# Fitting a nanobody to a DUF3572 protein from Paracoccus

The site on this target, a DUF3572 family protein from Paracoccus, poses a problem of mixed chemistry. Its largely helical surface sets leucine, isoleucine and alanine beside acidic residues, a histidine and an arginine, so a binder has to cover nonpolar patches while accommodating the charges around them.

Target sequence, possibly a single domain: MTDWTRATEIAHAILLHLADDPELIAQLCTETGLDPADLRATTGDAGFVAAMLDFIAADDRRLLDFAASQGVAPETIARLRQAVEAGFVHP

Starting binder, a nanobody of 116 residues: EVQLVESGGGLVQAGGSLGLSCSASGLTISDYIMGWYRQAPGKQREFVARIIFDEITGYADTVKGRFTISRDNAKNTVYLQMNSLKPEDTAVYYCSSREIGGAAYWGQGTLVTVSS

The two are predicted to dock like this:
Amino acid sequence: MTDWTRATEIAHAILLHLADDPELIAQLCTETGLDPADLRATTGDAGFVAAMLDFIAADDRRLLDFAASQGVAPETIARLRQAVEAGFVHP
Amino acid sequence: EVQLVESGGGLVQAGGSLGLSCSASGLTISDYIMGWYRQAPGKQREFVARIIFDEITGYADTVKGRFTISRDNAKNTVYLQMNSLKPEDTAVYYCSSREIGGAAYWGQGTLVTVSS
């Protein structure tokens, strides 16, 4: 499994985590600039992956809740975000 | 306008398999978050499985590895394949759809009974 494949899987897990909360989905779209109508077409794109990681890490409560849902340390998610942002993890 | 119609429920023995279908009209399922929920007597409705767009799937821990959600866009239909059924899986199963940032729609439900 490539580092990008894992980053994409985490991004998908973030979207699945948010899916039951229409207010969080609306905040996602507002804060990231992702258009709800375009999300289907972009879920494999570098922009989508970066947006999911940025959104989840931008708020301490979001990060802690997501990390707990995945059974991982929040630092694992924060490090992945930094690696994607820096270009070390890419398609 | 939007209708979700579940079918395929019935009586099955523990360890058996059953396939559920959800036919949608008034919406295109590939544009929605589609899901299955279930409600056992005297309990609150609980999440079972979700498919977001075409390929992003999630499951409740209690069904992971036994249930599979899938879709057929040409038939505008969502499926739930249930394997290795347990008496605890007995419930009315509901199909749902949700617009991103919007309201949820629910089907009428289909009863699944798993006998020991």

Every structure and outcome here came from computer prediction, and no binding was measured. Numbering runs sequentially along each chain and follows no antibody scheme. All mutations were in the binder, and each candidate was built on the running best.

At the start, the binder's CDR2 loop lay across target H12, L15 and L16, while CDR3 reached target P22 and I25. Binder D31 formed a salt bridge with target R40, and binder Y37 hydrogen-bonded to target D20.

## 1. Position 30

The first mutation was S to N at position 30 in CDR1, where serine only grazed target R40. Predicted binding was essentially unaltered, and the starting design remained the running best. Asparagine rested against R40, while binder I100 lost touch with target P36. The added contact apparently brought no net benefit.

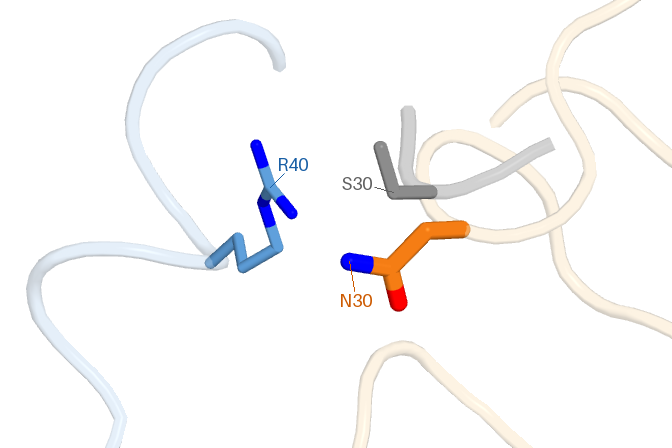
S to N at position 30 beside target R40, with the old side chain gray, the new one orange and target residues blue. Here and below, any dashes link polar atoms that lie close in one sampled model; the description keeps to bonds found in a majority of the models.

## 2. Position 53

F to Q at position 53 replaced a CDR2 ring that lay against target L39, R40 and T43. This mutation was expected to lower affinity and was dropped. The candidate had no reliable docked position. A flexible polar amide was probably a poor substitute for a broad nonpolar face.

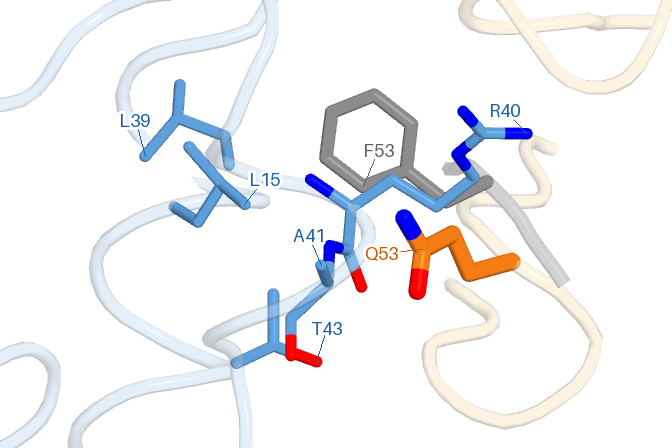
F to Q at position 53, overlaid on the earlier pose, with target L15, L39, R40 and T43.

## 3. Positions 50, 56 and 102

This candidate combined R to H at position 50, I to G at position 56 and G to L at position 102. R50 had touched target A19 and formed a salt bridge with D20, I56 had covered target H12, L16 and T43, and G102 had brushed target P22.

The modelled binder held on more loosely than the running best and was set aside. Its placement was uncertain. Losing a charge pair or a nonpolar side chain could have hurt, as could the added bulk in CDR3, but these effects could not be separated.

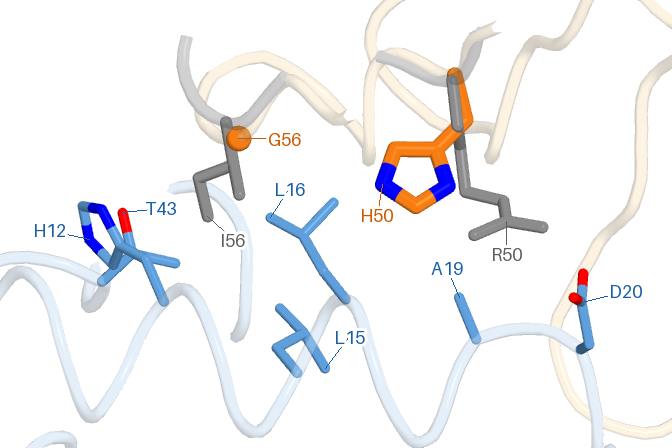
R to H at position 50 and I to G at position 56, overlaid on the earlier pose, with target H12, L16, A19 and D20.

## 4. Positions 30, 50 and 100

Next came S to T at position 30, R to Y at position 50 and I to W at position 100. S30 had skimmed target R40, R50 had met target A19 and D20, and I100 in CDR3 had sat against target I25, P36 and L39.

Predicted binding strength seemed lower than for the running best, which stayed in place. No dependable pose emerged. Tryptophan may have crowded the aliphatic patch, and tyrosine could not supply a salt bridge, but no single mutation could be blamed.

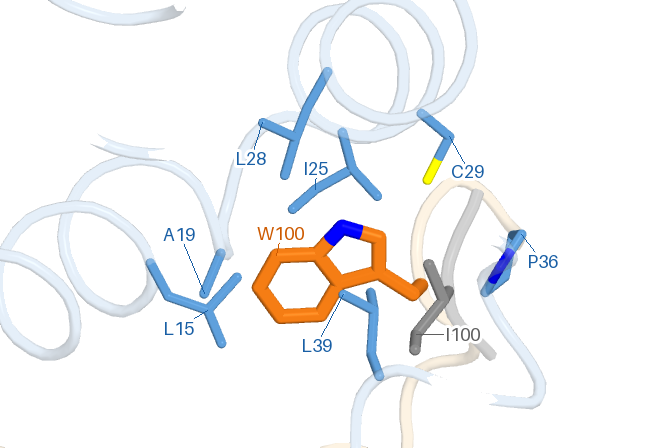
I to W at position 100, overlaid on the earlier pose, with target I25, P36 and L39.

## 5. Position 57

T to S at position 57 removed a methyl group from a CDR2 residue at the fringe of target L16. In terms of predicted binding, it was neither a gain nor a loss, and it was not adopted. Serine kept the same glancing contact. The hydrogen bond from binder Y37 to target D20 disappeared, suggesting that it contributed little.

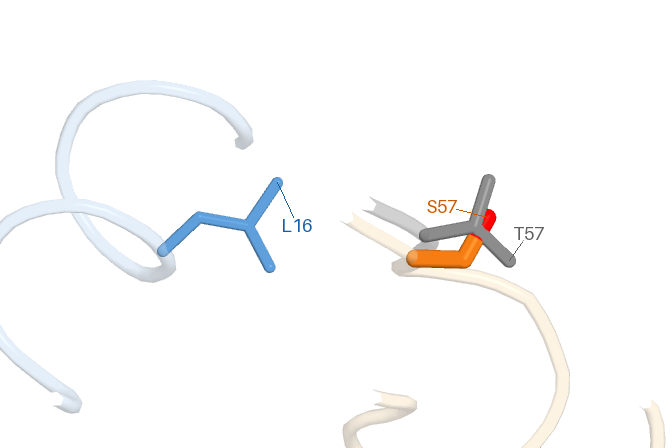
T to S at position 57, with target L16.

## 6. Position 53

F to L at position 53 put an aliphatic side chain where the ring had met target L39, R40 and T43. Computed binding was weaker, so phenylalanine stayed. The candidate could not be placed with confidence. Since leucine and glutamine both fell short, the position seemed to need the ring's size or flatness as well as nonpolar character.

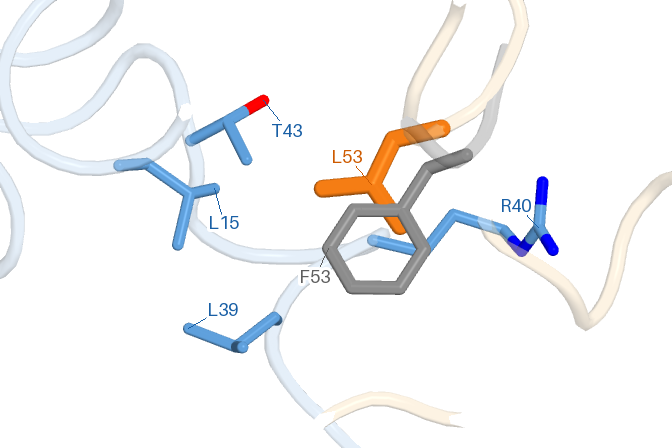
F to L at position 53, with target L15, L39, R40 and T43.

## 7. Positions 55, 56 and 98

This candidate carried E to G at position 55, I to F at position 56 and R to Q at position 98. E55 in CDR2 had made no persistent contact, I56 had lain on target H12, L16 and T43, and R98 in CDR3 had touched target P22.

Together, the mutations were expected to raise affinity greatly, and the candidate became the running best. The binder shifted on the target. F56 lay against target E9 and H12, Q98 met target D20, and G55 still had no steady partner. Binder I33 gained contact with target L16, binder I52 with H12, and binder F53 with L15.

Binder R50 lost target A19 and its salt bridge to D20, and the Y37 hydrogen bond went too. Better packing along the target helix may have outweighed those losses, though this candidate alone could not assign the credit.

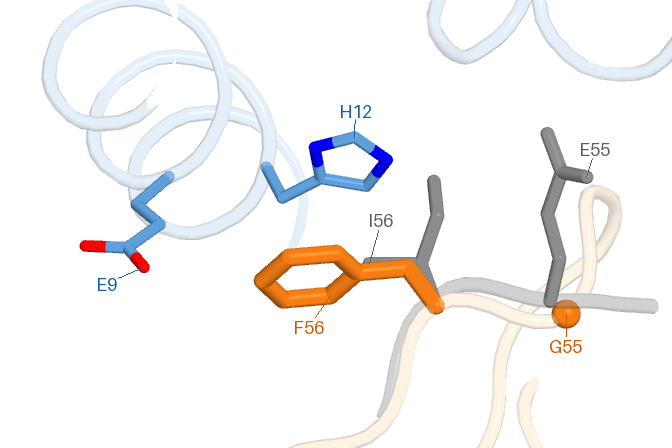
I to F at position 56 and E to G at position 55, with the old binder overlaid on the new pose, beside target E9 and H12.

## 8. Position 56

F to I at position 56 restored the original residue in place of the ring on target E9 and H12. After this mutation, the modelled binder held on far more loosely than the running best, and no trustworthy pose remained. F56 was kept. Because G55 and Q98 were unchanged, the comparison showed that phenylalanine mattered in their presence, plausibly by offering a flat face to the histidine.

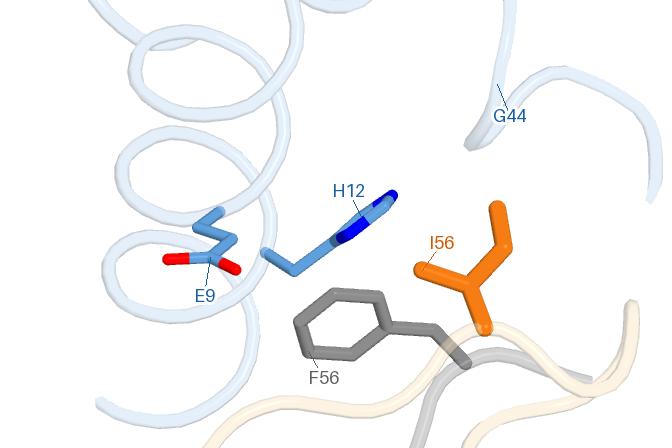
F to I at position 56, with target E9, H12 and G44.

## 9. Position 100

I to L at position 100 moved the branch point of a side chain that touched target I25 and L39. Predicted binding strength seemed higher than for the running best, and the mutation was carried forward. Leucine kept those partners and also reached target L15 and A19. With size and hydrophobicity nearly unchanged, branching farther from the backbone probably fitted this patch better.

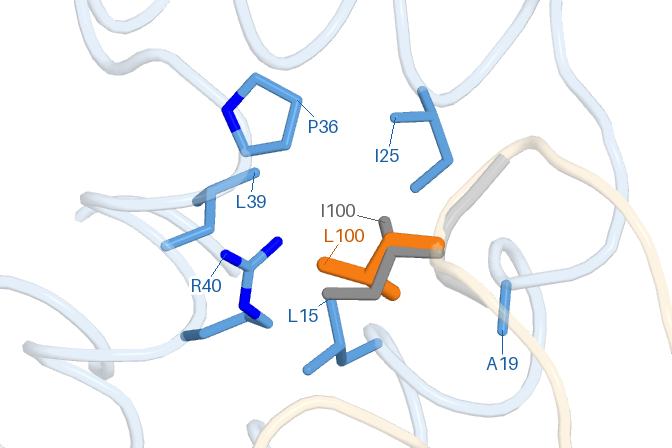
I to L at position 100, with target L15, A19, I25 and L39.

## 10. Position 98

Q to N at position 98 shortened the amide side chain resting on target D20. For predicted binding, this was a large step backward, and Q98 stayed. Asparagine formed a hydrogen bond to D20 in place of the packing contact. Glutamine's extra reach may have suited the gap better, but the contacts did not explain so large a loss.

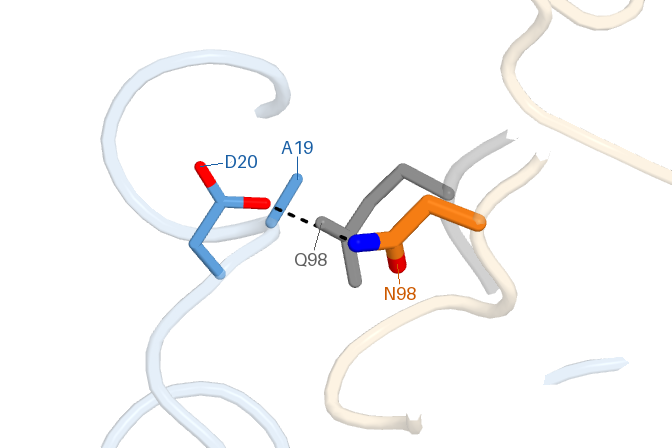
Q to N at position 98, with target A19 and D20.

## 11. Position 53

F to D at position 53 placed a carboxylate where the ring now touched target L15, R40 and T43. Computed binding was much weaker, and the mutation was discarded. The pose was unresolved. Although aspartate could in principle pair with R40, the result agreed with the glutamine and leucine candidates in pointing to a need for broad nonpolar coverage.

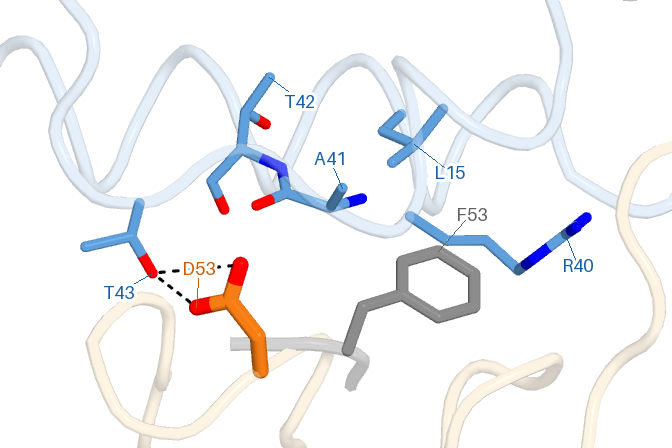
F to D at position 53, with target L15, R40 and T43.

## 12. Positions 50, 100 and 101

This candidate joined R to W at position 50, L to I at position 100 and G to M at position 101. R50 had leaned on target L16, and L100 on target L15, A19, I25 and L39. G101 had formed a hydrogen bond with target A19, backbone to backbone.

The combination was expected to lower affinity sharply and was not kept. It gave no credible pose. Isoleucine had already fared less well than leucine, and a side chain at 101 may have disturbed the close backbone approach, but each mutation's share was unknown.

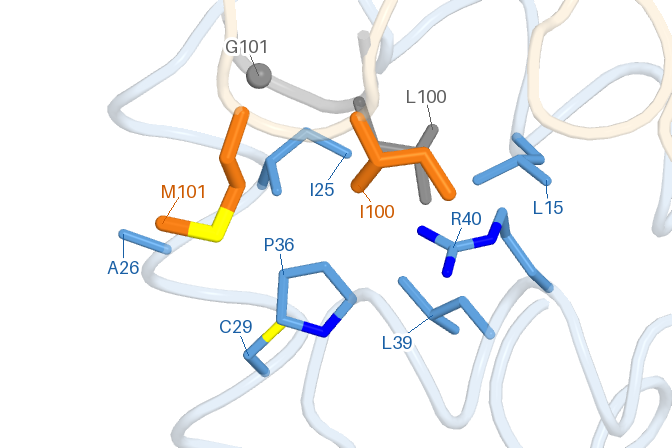
L to I at position 100 and G to M at position 101, with target L15, I25, P36 and L39.

## 13. Position 56

F to P at position 56 exchanged the aromatic ring on target E9 and H12 for a small, backbone-constraining one. The resulting binder was predicted to hold on far more loosely, leaving the running best unchanged.

Proline touched only H12. Binder R50 moved onto target H12 and hydrogen-bonded to the E9 backbone, and binder D54 hydrogen-bonded to target T43. Meanwhile, binder R50 and I52 left target L16, and the salt bridge from binder D31 to target R40 broke. The new hydrogen bonds apparently could not make up for these losses and the missing aromatic face.

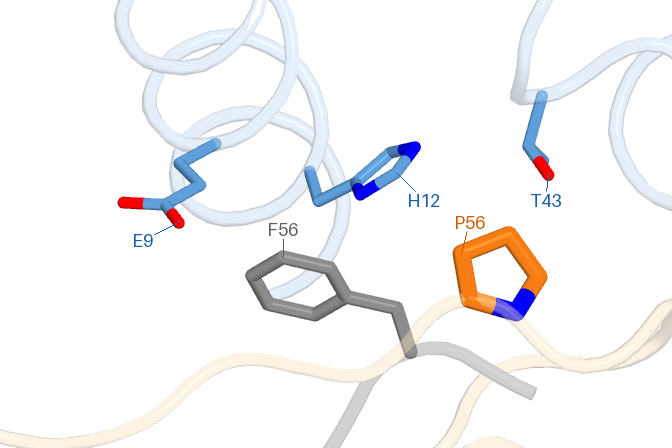
F to P at position 56, with target E9, H12 and T43.

## 14. Position 56

F to L at position 56 put a branched aliphatic group in place of the ring on target E9 and H12. Predicted binding strength seemed far lower than for the running best, so F56 remained.

Leucine touched target H12 and G44 but missed E9. Binder I52 traded target L16 for T43, and binder D54 lost its packing and hydrogen bond with H12, although binder Q98 and G102 gained contact with target A19. Isoleucine, proline and leucine had all fallen well short, suggesting that this position needed an aromatic ring's reach and shape.

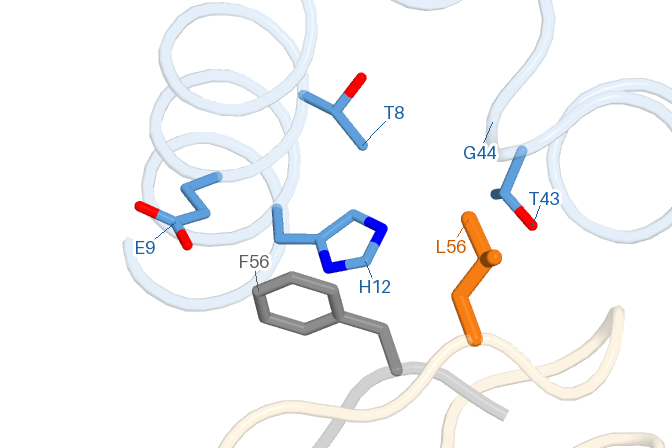
F to L at position 56, with target E9, H12 and G44.

## 15. Position 100

L to M at position 100 introduced an unbranched side chain among target L15, A19, I25 and L39. In predicted binding, it was a major step backward and was dropped. No pose was convincing. Methionine is hydrophobic but longer and more flexible, so the patch probably favored leucine's particular shape, as the isoleucine comparison had suggested.

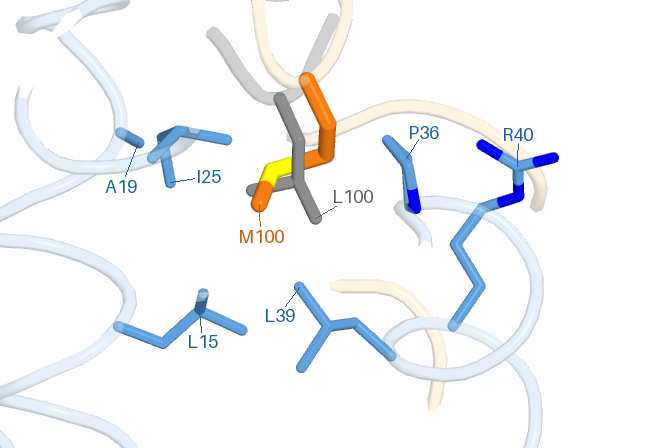
L to M at position 100, with target L15, A19, I25 and L39.

## 16. Position 52

I to F at position 52 enlarged a CDR2 side chain lying on target H12 and L16. Computed binding was tighter, and this candidate became the running best. Phenylalanine kept the same partners, while binder F56 gained contact with target T8 and binder Q98 with target A19. The ring may have covered the helix more fully and helped seat both loops.

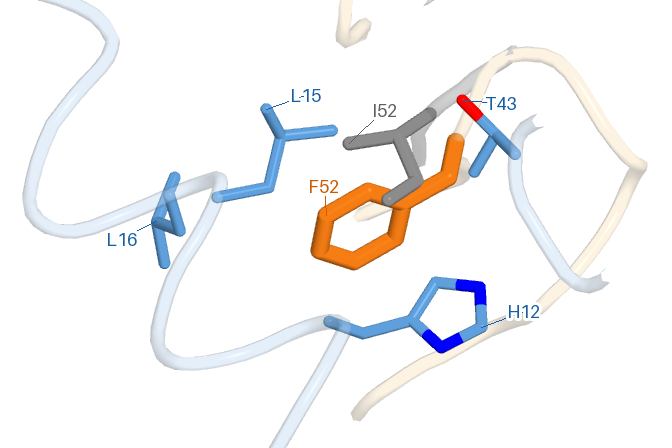
I to F at position 52, with target H12, L15, L16 and T43.

## The resulting design

The best design overall came from candidate 16. It carried I to F at position 52, E to G at position 55, I to F at position 56, R to Q at position 98 and I to L at position 100. Its interface was modelled with confidence, and it was predicted to bind far better than the starting nanobody.

Final sequence: EVQLVESGGGLVQAGGSLGLSCSASGLTISDYIMGWYRQAPGKQREFVARIFFDGFTGYADTVKGRFTISRDNAKNTVYLQMNSLKPEDTAVYYCSSQELGGAAYWGQGTLVTVSS

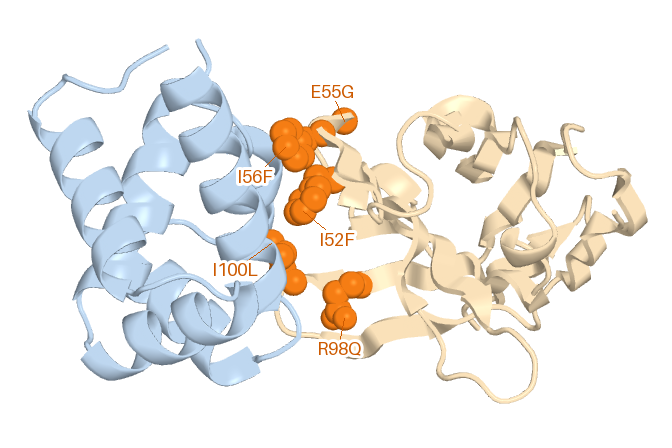
The whole final complex, with the target pale blue, the binder pale orange and side chains that differ from the start as orange spheres.

## What this target wants from a binder

The predictions favored aromatic side chains in CDR2: F52 on target H12 and L16, F53 on target L15, R40 and T43, and F56 on target T8, E9 and H12. In CDR3, they favored leucine at 100, among target L15, A19, I25 and L39, and glutamine at 98, against target A19 and D20.

Around this core, binder D31 paired with target R40, binder D54 hydrogen-bonded to target H12, binder I33 and R50 touched target L16, and binder G101 bonded to the backbone of target A19. None of these residues was mutated alone, so their importance was less certain. The small changes at positions 30 and 57 made little difference.

The predictions argued against smaller, nonaromatic residues at 53 and 56, isoleucine or methionine at 100, and asparagine at 98. Overall, they favored well-fitted nonpolar packing: a new hydrogen bond did not guarantee a gain, and the original salt bridge to target D20 was dispensable once the pose had shifted.